Mutating a nanobody against a Dactylosporangium anti-sigma factor antagonist

The target is an anti-sigma factor antagonist from Dactylosporangium: MGDAMVRTTRSGDALVVEVLGPLEAATVGALRSVVLDTIDAQRPAVLTVDLRRVPFMDSIGIGTLVAINNKTRDVGGRMEVRSPSPFVHRLLQVTGLTELFGLPDLPVDAPVSGAGVILPQQ

The starting binder is a 118-residue nanobody (VHH): QVQLQESGGGLVQPGGSLRLSCAASGSISSIDFMGWYRQVPGKERELVATIFPGGVTSFADSARGRFTISRGNAKNTVYLQMNNLKPEDTAVYYCWSLVDIYALELTWGQGTQVTVSS

Computed backbone of the complex, before any changes:
């Protein structure tokens, strides 16, 4: 099992972080360290986290995205997420993170496992 | 089956403090992370705070700087410390947890009322 790889691309005040592989406990350590150090060094006004190549994410992976967001805010920038898979998008939605990451909520579909997830209603 | 039990809600004057507790019980292998939503009647519910494995926390802008979230030593209990409470913090506070990430399965508590009024 290898660590997730990351590719960073800088354009002016913008930074794009492309994650190459799953975001989970076994893969996040080196990625988190590299990304946080890059944010400190470059202090981007906008950071985009590209998830096109992320097939899966666990709760430690989600926490890593939140830590990256917190760090970006600490240096005065803002973060958004781009190109999550349908599964990752829905995971971010049910955990309440779509607005934080600049993503729309998707229409409700049948749950992946068939378990109903019902949020409290007014 | 996992059950969440909130406690600590009540009536408090503006500027006061409350500590909410959420205890998880039942037969599960693990609980990944827990958090708090709140809902004011007639409004959409708002994510208030979340605590993740590894100690990362997240807060809504309305709570940042006034609220803290922590895990108990047993790790199946989460606390929301609310300081400098304001009338707009009046809401029902719900504990939630992600209990099966593959099934996208969440569980919710019954809610506890927090009322901030003079």
């Amino acid at each position: 099992m290898g660590d997730a790889m990351v590719r960073t691309t800088r354009s002016g005040d913008a930074l794009v972080v492309e994650v190459l592989g799953p975001l989970e406990a076994a893969t996040v350590g080196a990625l988190r360290s590299v990304v946080l150090d890059t944010i400190d060094a470059q202090r981007p006004a906008v950071l985009t986290v590209d998830l096109r190549r992320v097939p899966f994410m666990d709760s430690i992976g989600i926490g890593t995205l939140v830590a990256i967001n917190n760090k970006t805010r600490d240096v005065g920038g803002r973060m958004e997420v781009r190109s999550p898979s349908p599964f990752v998008h829905r995971l971010l939605q049910v955990t309440g993170l779509t607005e934080l990451f600049g993503l729309p909520d998707l229409p409700v579909d049948a749950p992946v496992s068939g378990a109903g997830v019902i949020l409290p209603q007014q | 089956q996992v059950q969440l039990q909130e406690s600590g809600g009540g009536l408090v004057q503006p500027g006061g403090s409350l500590r909410l507790s959420c205890a998880a019980s039942g037969s599960i292998s693990s609980i990944d992370f827990m958090g708090w939503y709140r809902q004011v009647p007639g409004k959409e519910r708002e994510l208030v705070a979340t605590i993740f494995p590894g100690g990362v926390t997240s807060f809504a802008d309305s709570a940042r700087g006034r609220f803290t979230i922590s895990r108990g030593n047993a790790k199946n209990t989460v606390y929301l410390q609310m300081n400098n409470l304001k009338p707009e913090d009046t809401a029902v506070y719900y504990c939630w947890s992600l209990v099966d990430i593959y099934a996208l399965e969440l569980t919710w508590g019954q809610g506890t009322q927090v009322t901030v009024s003079s």

Residues are numbered sequentially along each chain, not by an antibody scheme. The site is mostly helical and has two main parts. One runs from target Phe56 to Arg73 and lies largely under the binder's CDR1 and CDR2. The other, made of target Phe87, Arg90, Leu91, Val94 and Thr95, meets CDR3. All structures and outcomes below are computed predictions, not measurements, so real binding may differ. Each variant is built on the best design so far, which I call the parent.

The first variant is A103V, at a CDR3 alanine with no consistent contact with the target. The prediction for A103V: no change in binding. The valine finds no lasting partner either, so its extra methyl groups probably have nothing to bury themselves against. The starting design remains the parent.

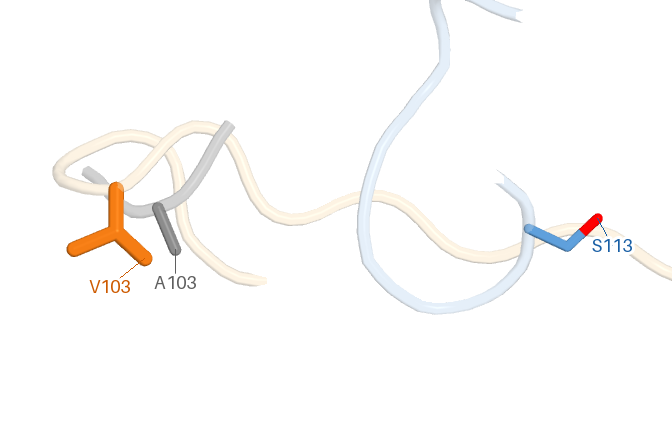
A103V near target Ser113, with the old side chain in gray, the new one in orange and the target in blue. Only one of the repeated predictions is pictured each time, with dashes for its possible hydrogen bonds; the description keeps to bonds found in a majority of the models.

Next come F52T, L104W and L106F together. In the parent, CDR2 Phe52 lies against target Ile62, Gly63 and Val66. In CDR3, Leu104 meets target Phe87, Arg90 and Leu91, and Leu106 meets target Val94. Judged against the parent, this variant's predicted hold on the target is far looser. It has no reliable placement on the target, so there are no new contacts to read. Removing a ring from one patch while crowding another with larger rings could spoil the fit in both, but the three effects can't be separated here. None is kept.

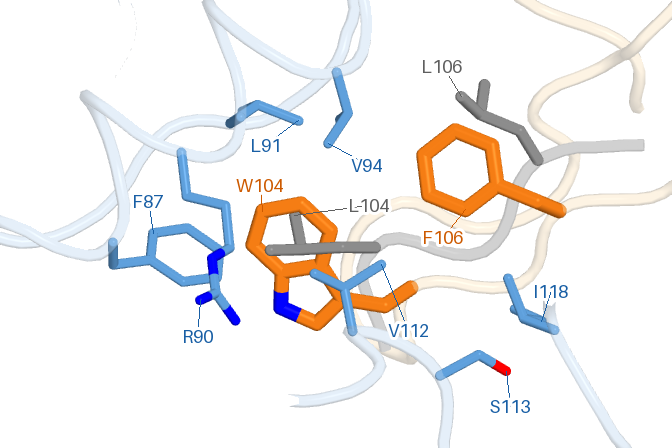
L104W and L106F, with target residues including Phe87, Arg90, Leu91 and Val94.

Another variant combines F52L, Y102I and E105M. Binder Phe52 covers target Ile62, Gly63 and Val66, while in CDR3 Tyr102 rests on target Phe56 and Glu105 grazes target Val117. The expected effect on the binder's hold: looser. Binder Leu52 keeps target Gly63 and Val66 but loses Ile62, binder Ile102 still reaches target Phe56, and the methionine only brushes target Ser113. The smaller footprint at position 52 is a plausible cause, though the other mutations may contribute. The parent stays.

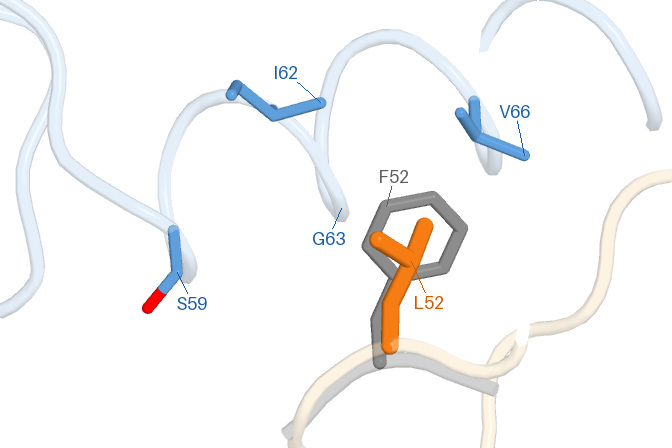
F52L beside target Ser59, Ile62, Gly63 and Val66.

Now take F33W, S58A and Y102R. CDR1 Phe33 spans the two parts of the site, touching target Ser59, Ile62 and Thr95. CDR2 Ser58 lightly touches target Val66 and Leu100, and binder Tyr102 sits on target Phe56. With these mutations, the predicted affinity for the target rises, and all three pass into the new parent.

Binder Trp33 and Arg102 keep their predecessors' partners, and binder Ala58 skims target Val66, Leu97 and Leu100. Elsewhere, framework Tyr37 gains hydrogen bonds to the target backbone at Val94, Thr95 and Gly96, while binder Asp32 leaves target Ser59. The larger indole may fill the space between the helices better, and alanine suits nonpolar neighbors, but this variant alone can't assign the credit.

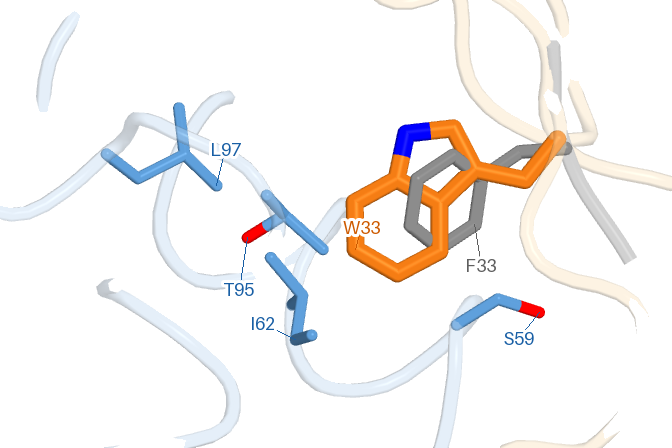
F33W among target Ser59, Ile62, Thr95 and Leu97.

L106G removes the CDR3 side chain that leans on target Val94. The computed result for L106G: a worse binder. Glycine makes no lasting contact, and binder Tyr37 also stops resting against target Gly96. Leucine against valine is a simple hydrophobic pairing that keeps both out of water, and losing it is the likely cost. The parent keeps Leu106.

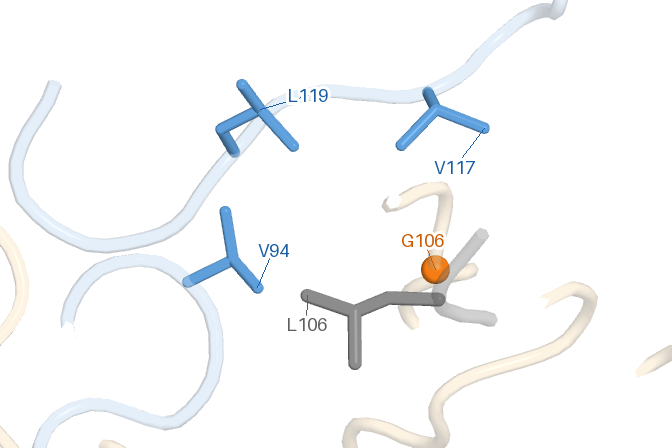
L106G with target Val94, Val117 and Leu119.

The next variant carries F52K, A58M and I101L. In this parent, binder Phe52 touches target Ile62, Gly63, Val66 and Leu97. Binder Ala58 is just within reach of target Val66, Leu97 and Leu100, and CDR3 Ile101 meets target Phe56, Asp58 and Leu91. Compared with the parent, the modelled hold is much looser, and no dependable bound arrangement emerges. Burying a charged lysine on a nonpolar patch is usually expensive, which makes F52K a suspect, though methionine might also crowd position 58. The set is dropped.

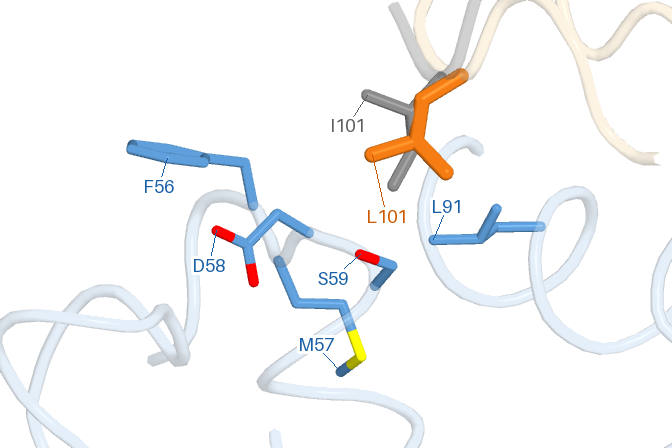
I101L near target Phe56, Met57, Asp58, Ser59 and Leu91.

F52T then appears alone, replacing the binder ring that covers target Ile62, Gly63, Val66 and Leu97. Its predicted effect on the binder's hold: far looser. Threonine manages only a faint touch on target Gly63. Binder Trp33 picks up target Leu97 and binder Ile101 picks up target Ser59, but binder Tyr37 loses its hydrogen bond to target Thr95, and binder Leu104 loses target Val112.

A glycine in a helix leaves a shallow hollow that a flat ring can cover while reaching the side chains around it. Threonine is probably too short and too polar for that job, a reading that also fits the earlier loss of reach with leucine. Phe52 stays in the parent.

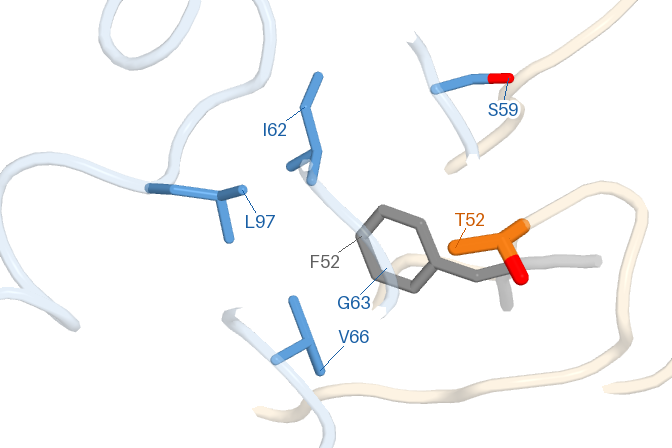
F52T facing target Ile62, Gly63, Val66 and Leu97.

L98F changes a CDR3 leucine that only just reaches target Leu91 and Thr95. With L98F, the computed affinity rises. The phenylalanine sits properly against target Leu91, Val94 and Thr95, and binder Trp33 now contacts target Leu91 too. Binder Tyr37 gives up its hydrogen bonds to target Thr95 and Gly96, along with its packing against Gly96. The ring seems to fill an underpacked space, and that apparently outweighs the lost polar contacts. L98F joins F33W, S58A and Y102R in the parent.

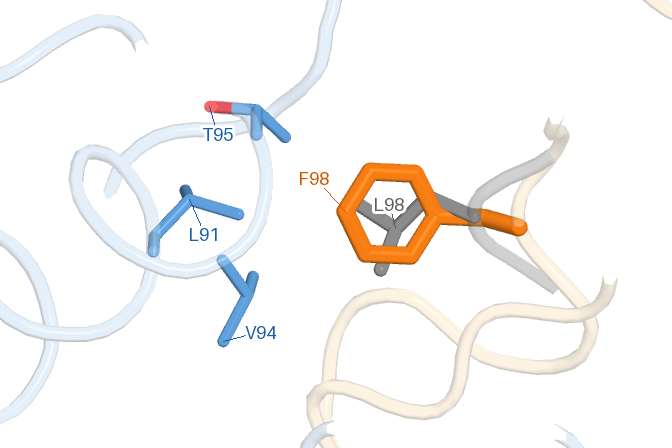
L98F against target Leu91, Val94 and Thr95.

V56I adds one carbon to a CDR2 valine that contacts target Val66 and Ala67. For V56I, the prediction is essentially no change in binding. Isoleucine keeps those partners and adds target Gly63, while the binder shifts on the target. The extra contact may be offset by that adjustment, so a gain in contacts needn't be a gain overall. The parent retains Val56.

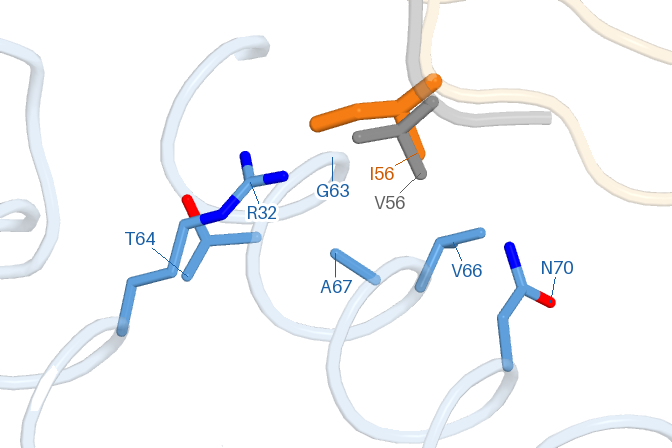
V56I with target residues including Gly63, Val66, Ala67 and Asn70.

W33F puts the starting residue back in CDR1, where the tryptophan touches target Ser59, Ile62, Leu91 and Thr95. Judged against the parent, the W33F variant's predicted hold is far looser. Phenylalanine keeps only target Ser59 and Thr95, and the binder moves. Its Asp32 returns to target Ser59, its Arg45 meets target Leu119, and its Tyr37 comes off target Thr95. This isolates position 33, at least in the current background, and suggests that the indole's breadth is what ties target Ile62 and Leu91 into one patch. The parent keeps Trp33.

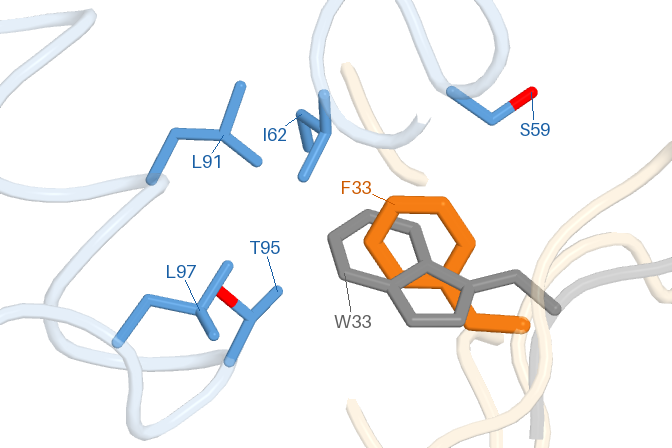
W33F among target Ser59, Ile62, Leu91, Thr95 and Leu97.

F52Y, R102V and L106I come as a set. Binder Phe52 covers target Ile62, Gly63 and Val66, binder Arg102 lies along target Phe56, and binder Leu106 meets target Val94. The expected effect on the hold: much looser. The modelled complex is too uncertain to show new contacts. Tyrosine might bury a hydroxyl without a partner, and the beta-branched valine and isoleucine might alter CDR3, but these are guesses. Even conservative-looking mutations can be part of a large loss. The parent is unchanged.

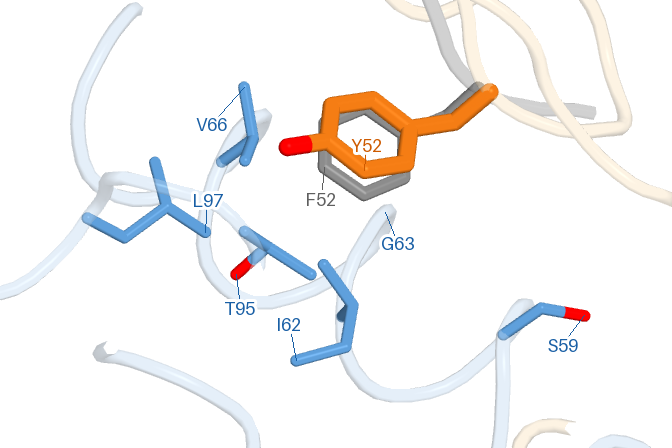
F52Y with target residues including Ile62, Gly63, Val66 and Leu97.

L106Y puts an aromatic ring in place of the binder leucine on target Val94. With L106Y, the predicted affinity falls sharply. Tyrosine still touches target Val94 and adds Val112. Elsewhere, binder Asp61 forms a salt bridge with target Arg73, binder Trp96 reaches target Val94, and binder Tyr37 moves its hydrogen bond from the target backbone at Val94 to Thr95. Meanwhile, binder Trp33 loses target Leu91 and framework Leu47 loses target Gly96. The bulkier ring may disturb the central packing, though this mix of gains and losses doesn't clearly explain so large a drop. The mutation is not kept.

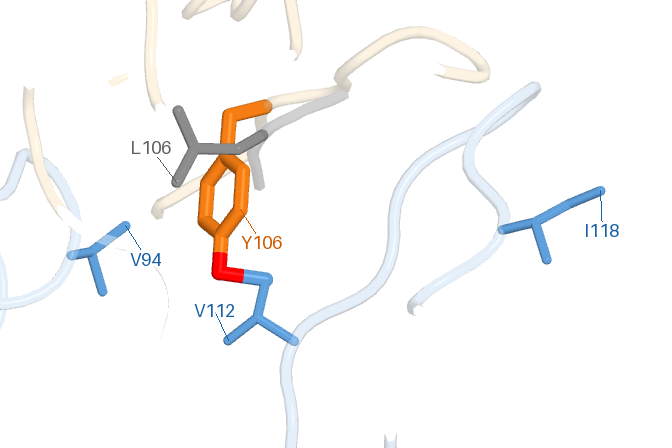
L106Y beside target Val94, Val112 and Ile118.

Then come T57S, L104F and T107G. CDR2 Thr57 hydrogen-bonds through its backbone to target Asn70, binder Leu104 nestles against target Phe87, Arg90 and Leu91, and binder Thr107 has no regular partner. The modelled outcome for the trio: a worse binder. Serine preserves the hydrogen bond, as you would expect for a main-chain interaction. Binder Phe104 retains only target Phe87, and binder Leu106 comes away from target Val94. A rigid ring may fit this spot less well than leucine, or the glycine may loosen the loop, and this variant can't tell them apart. None is carried forward.

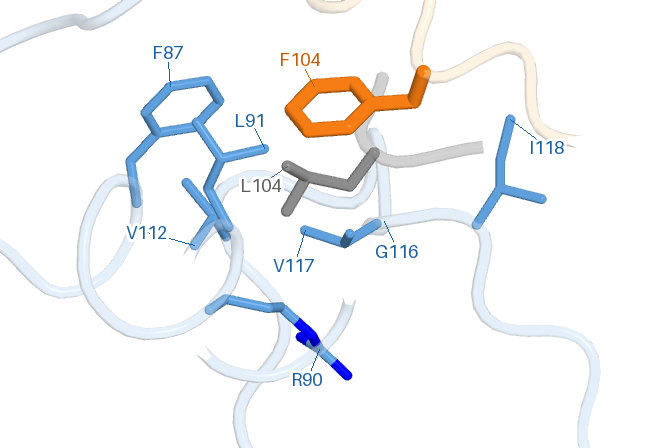
L104F with target residues including Phe87, Arg90, Leu91 and Val112.

I28T makes a CDR1 position more polar, replacing an isoleucine that has no persistent target contact. Next to the parent, the variant's computed hold is neither firmer nor looser. Threonine doesn't engage the target either, which probably explains the indifference. The parent keeps Ile28.

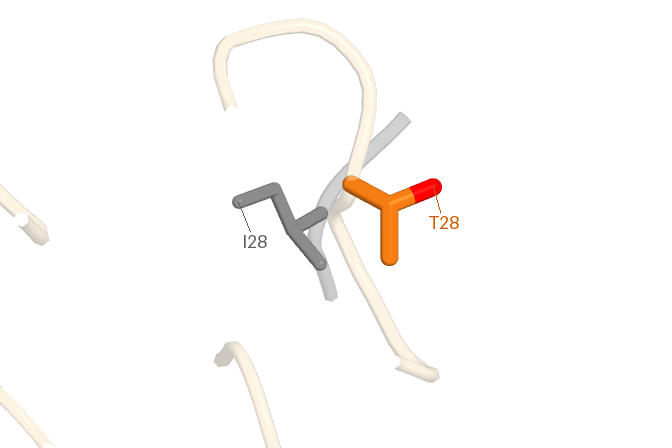
I28T, with no target residue close enough to be drawn.

L106T swaps the binder leucine on target Val94 for a short, polar, beta-branched residue. Its predicted effect on the binder's hold: far looser. Threonine makes no stable contact, and binder Leu47 loses target Gly96. Taken with glycine and tyrosine, this suggests that the position needs enough nonpolar reach to meet target Val94 without extra bulk. The contacts don't say why threonine costs more than glycine did, and the two were made on different parents. Leu106 stays in the parent.

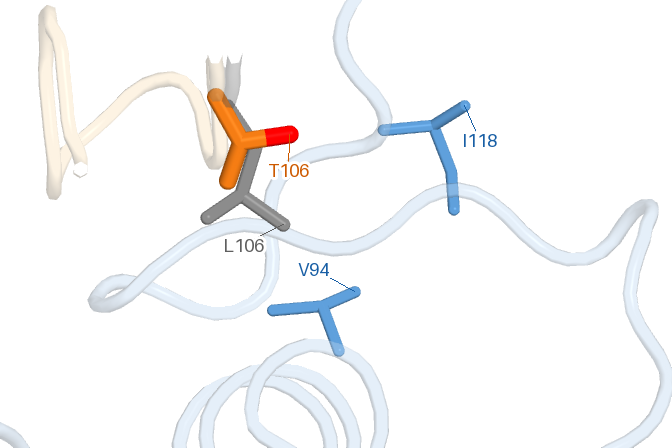
L106T near target Val94 and Ile118.

I101L moves the branch point of a CDR3 side chain that touches target Asp58 and Leu91. With I101L, the expected affinity stays about where it was. Leucine keeps both partners and adds target Ser59, so either isomer seems to fit. That also points toward F52K or A58M as the trouble in the earlier set containing I101L, although the parent has since changed. The parent retains Ile101.

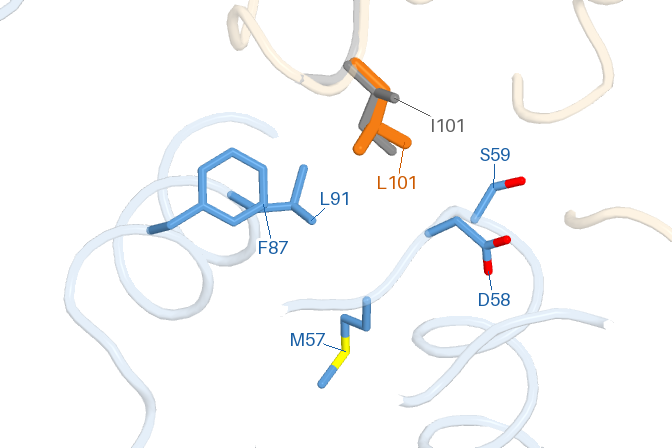
I101L beside target Met57, Asp58, Ser59, Phe87 and Leu91.

The best design overall carries F33W, S58A, L98F and Y102R. It is predicted to bind far better than the starting nanobody, and its interface is modelled with confidence. Its sequence is: QVQLQESGGGLVQPGGSLRLSCAASGSISSIDWMGWYRQVPGKERELVATIFPGGVTAFADSARGRFTISRGNAKNTVYLQMNNLKPEDTAVYYCWSFVDIRALELTWGQGTQVTVSS

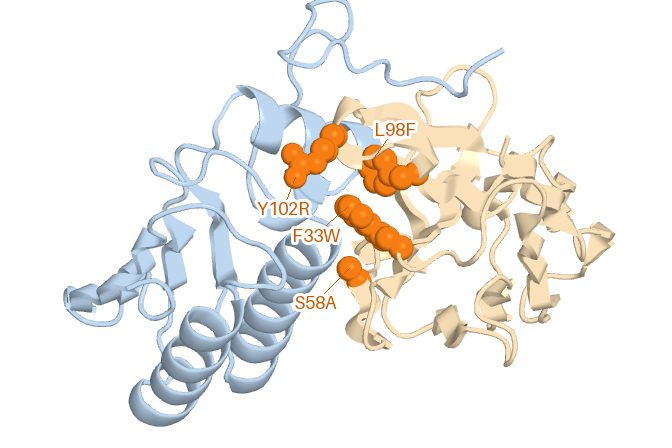
The whole final complex, with the target in pale blue, the binder in pale orange and the side chains that differ from the start as orange spheres.

For this target, the predictions favor a well-filled, mostly nonpolar surface across both helical parts of the site. Three aromatic binder positions carry much of it. Trp33 bridges target Ser59 and Ile62 to Leu91 and Thr95, Phe52 covers target Gly63 and its neighbors Ile62 and Val66, and Phe98 fills in against target Leu91, Val94 and Thr95. Beside them, the predictions favor leucine at binder position 106 for target Val94, and probably at 104 for target Phe87, Arg90 and Leu91, though 104 was never changed alone. Binder Tyr37 and the backbone of binder Thr57 add hydrogen bonds.

There is more freedom at binder position 56, which accepts valine or isoleucine, and at 101, which accepts isoleucine or leucine. The mutations at the noncontacting positions 28 and 103 make little difference, and the separate contributions of binder Ala58 and Arg102 are unknown. The predictions argue against shrinking the rings at 33 or 52, against putting a small polar residue at 52 or 106, and against either stripping position 106 or enlarging it to an aromatic ring. Added bulk is favored where it appears to fill a gap, as at 33 and 98, and looks risky where a leucine already fits.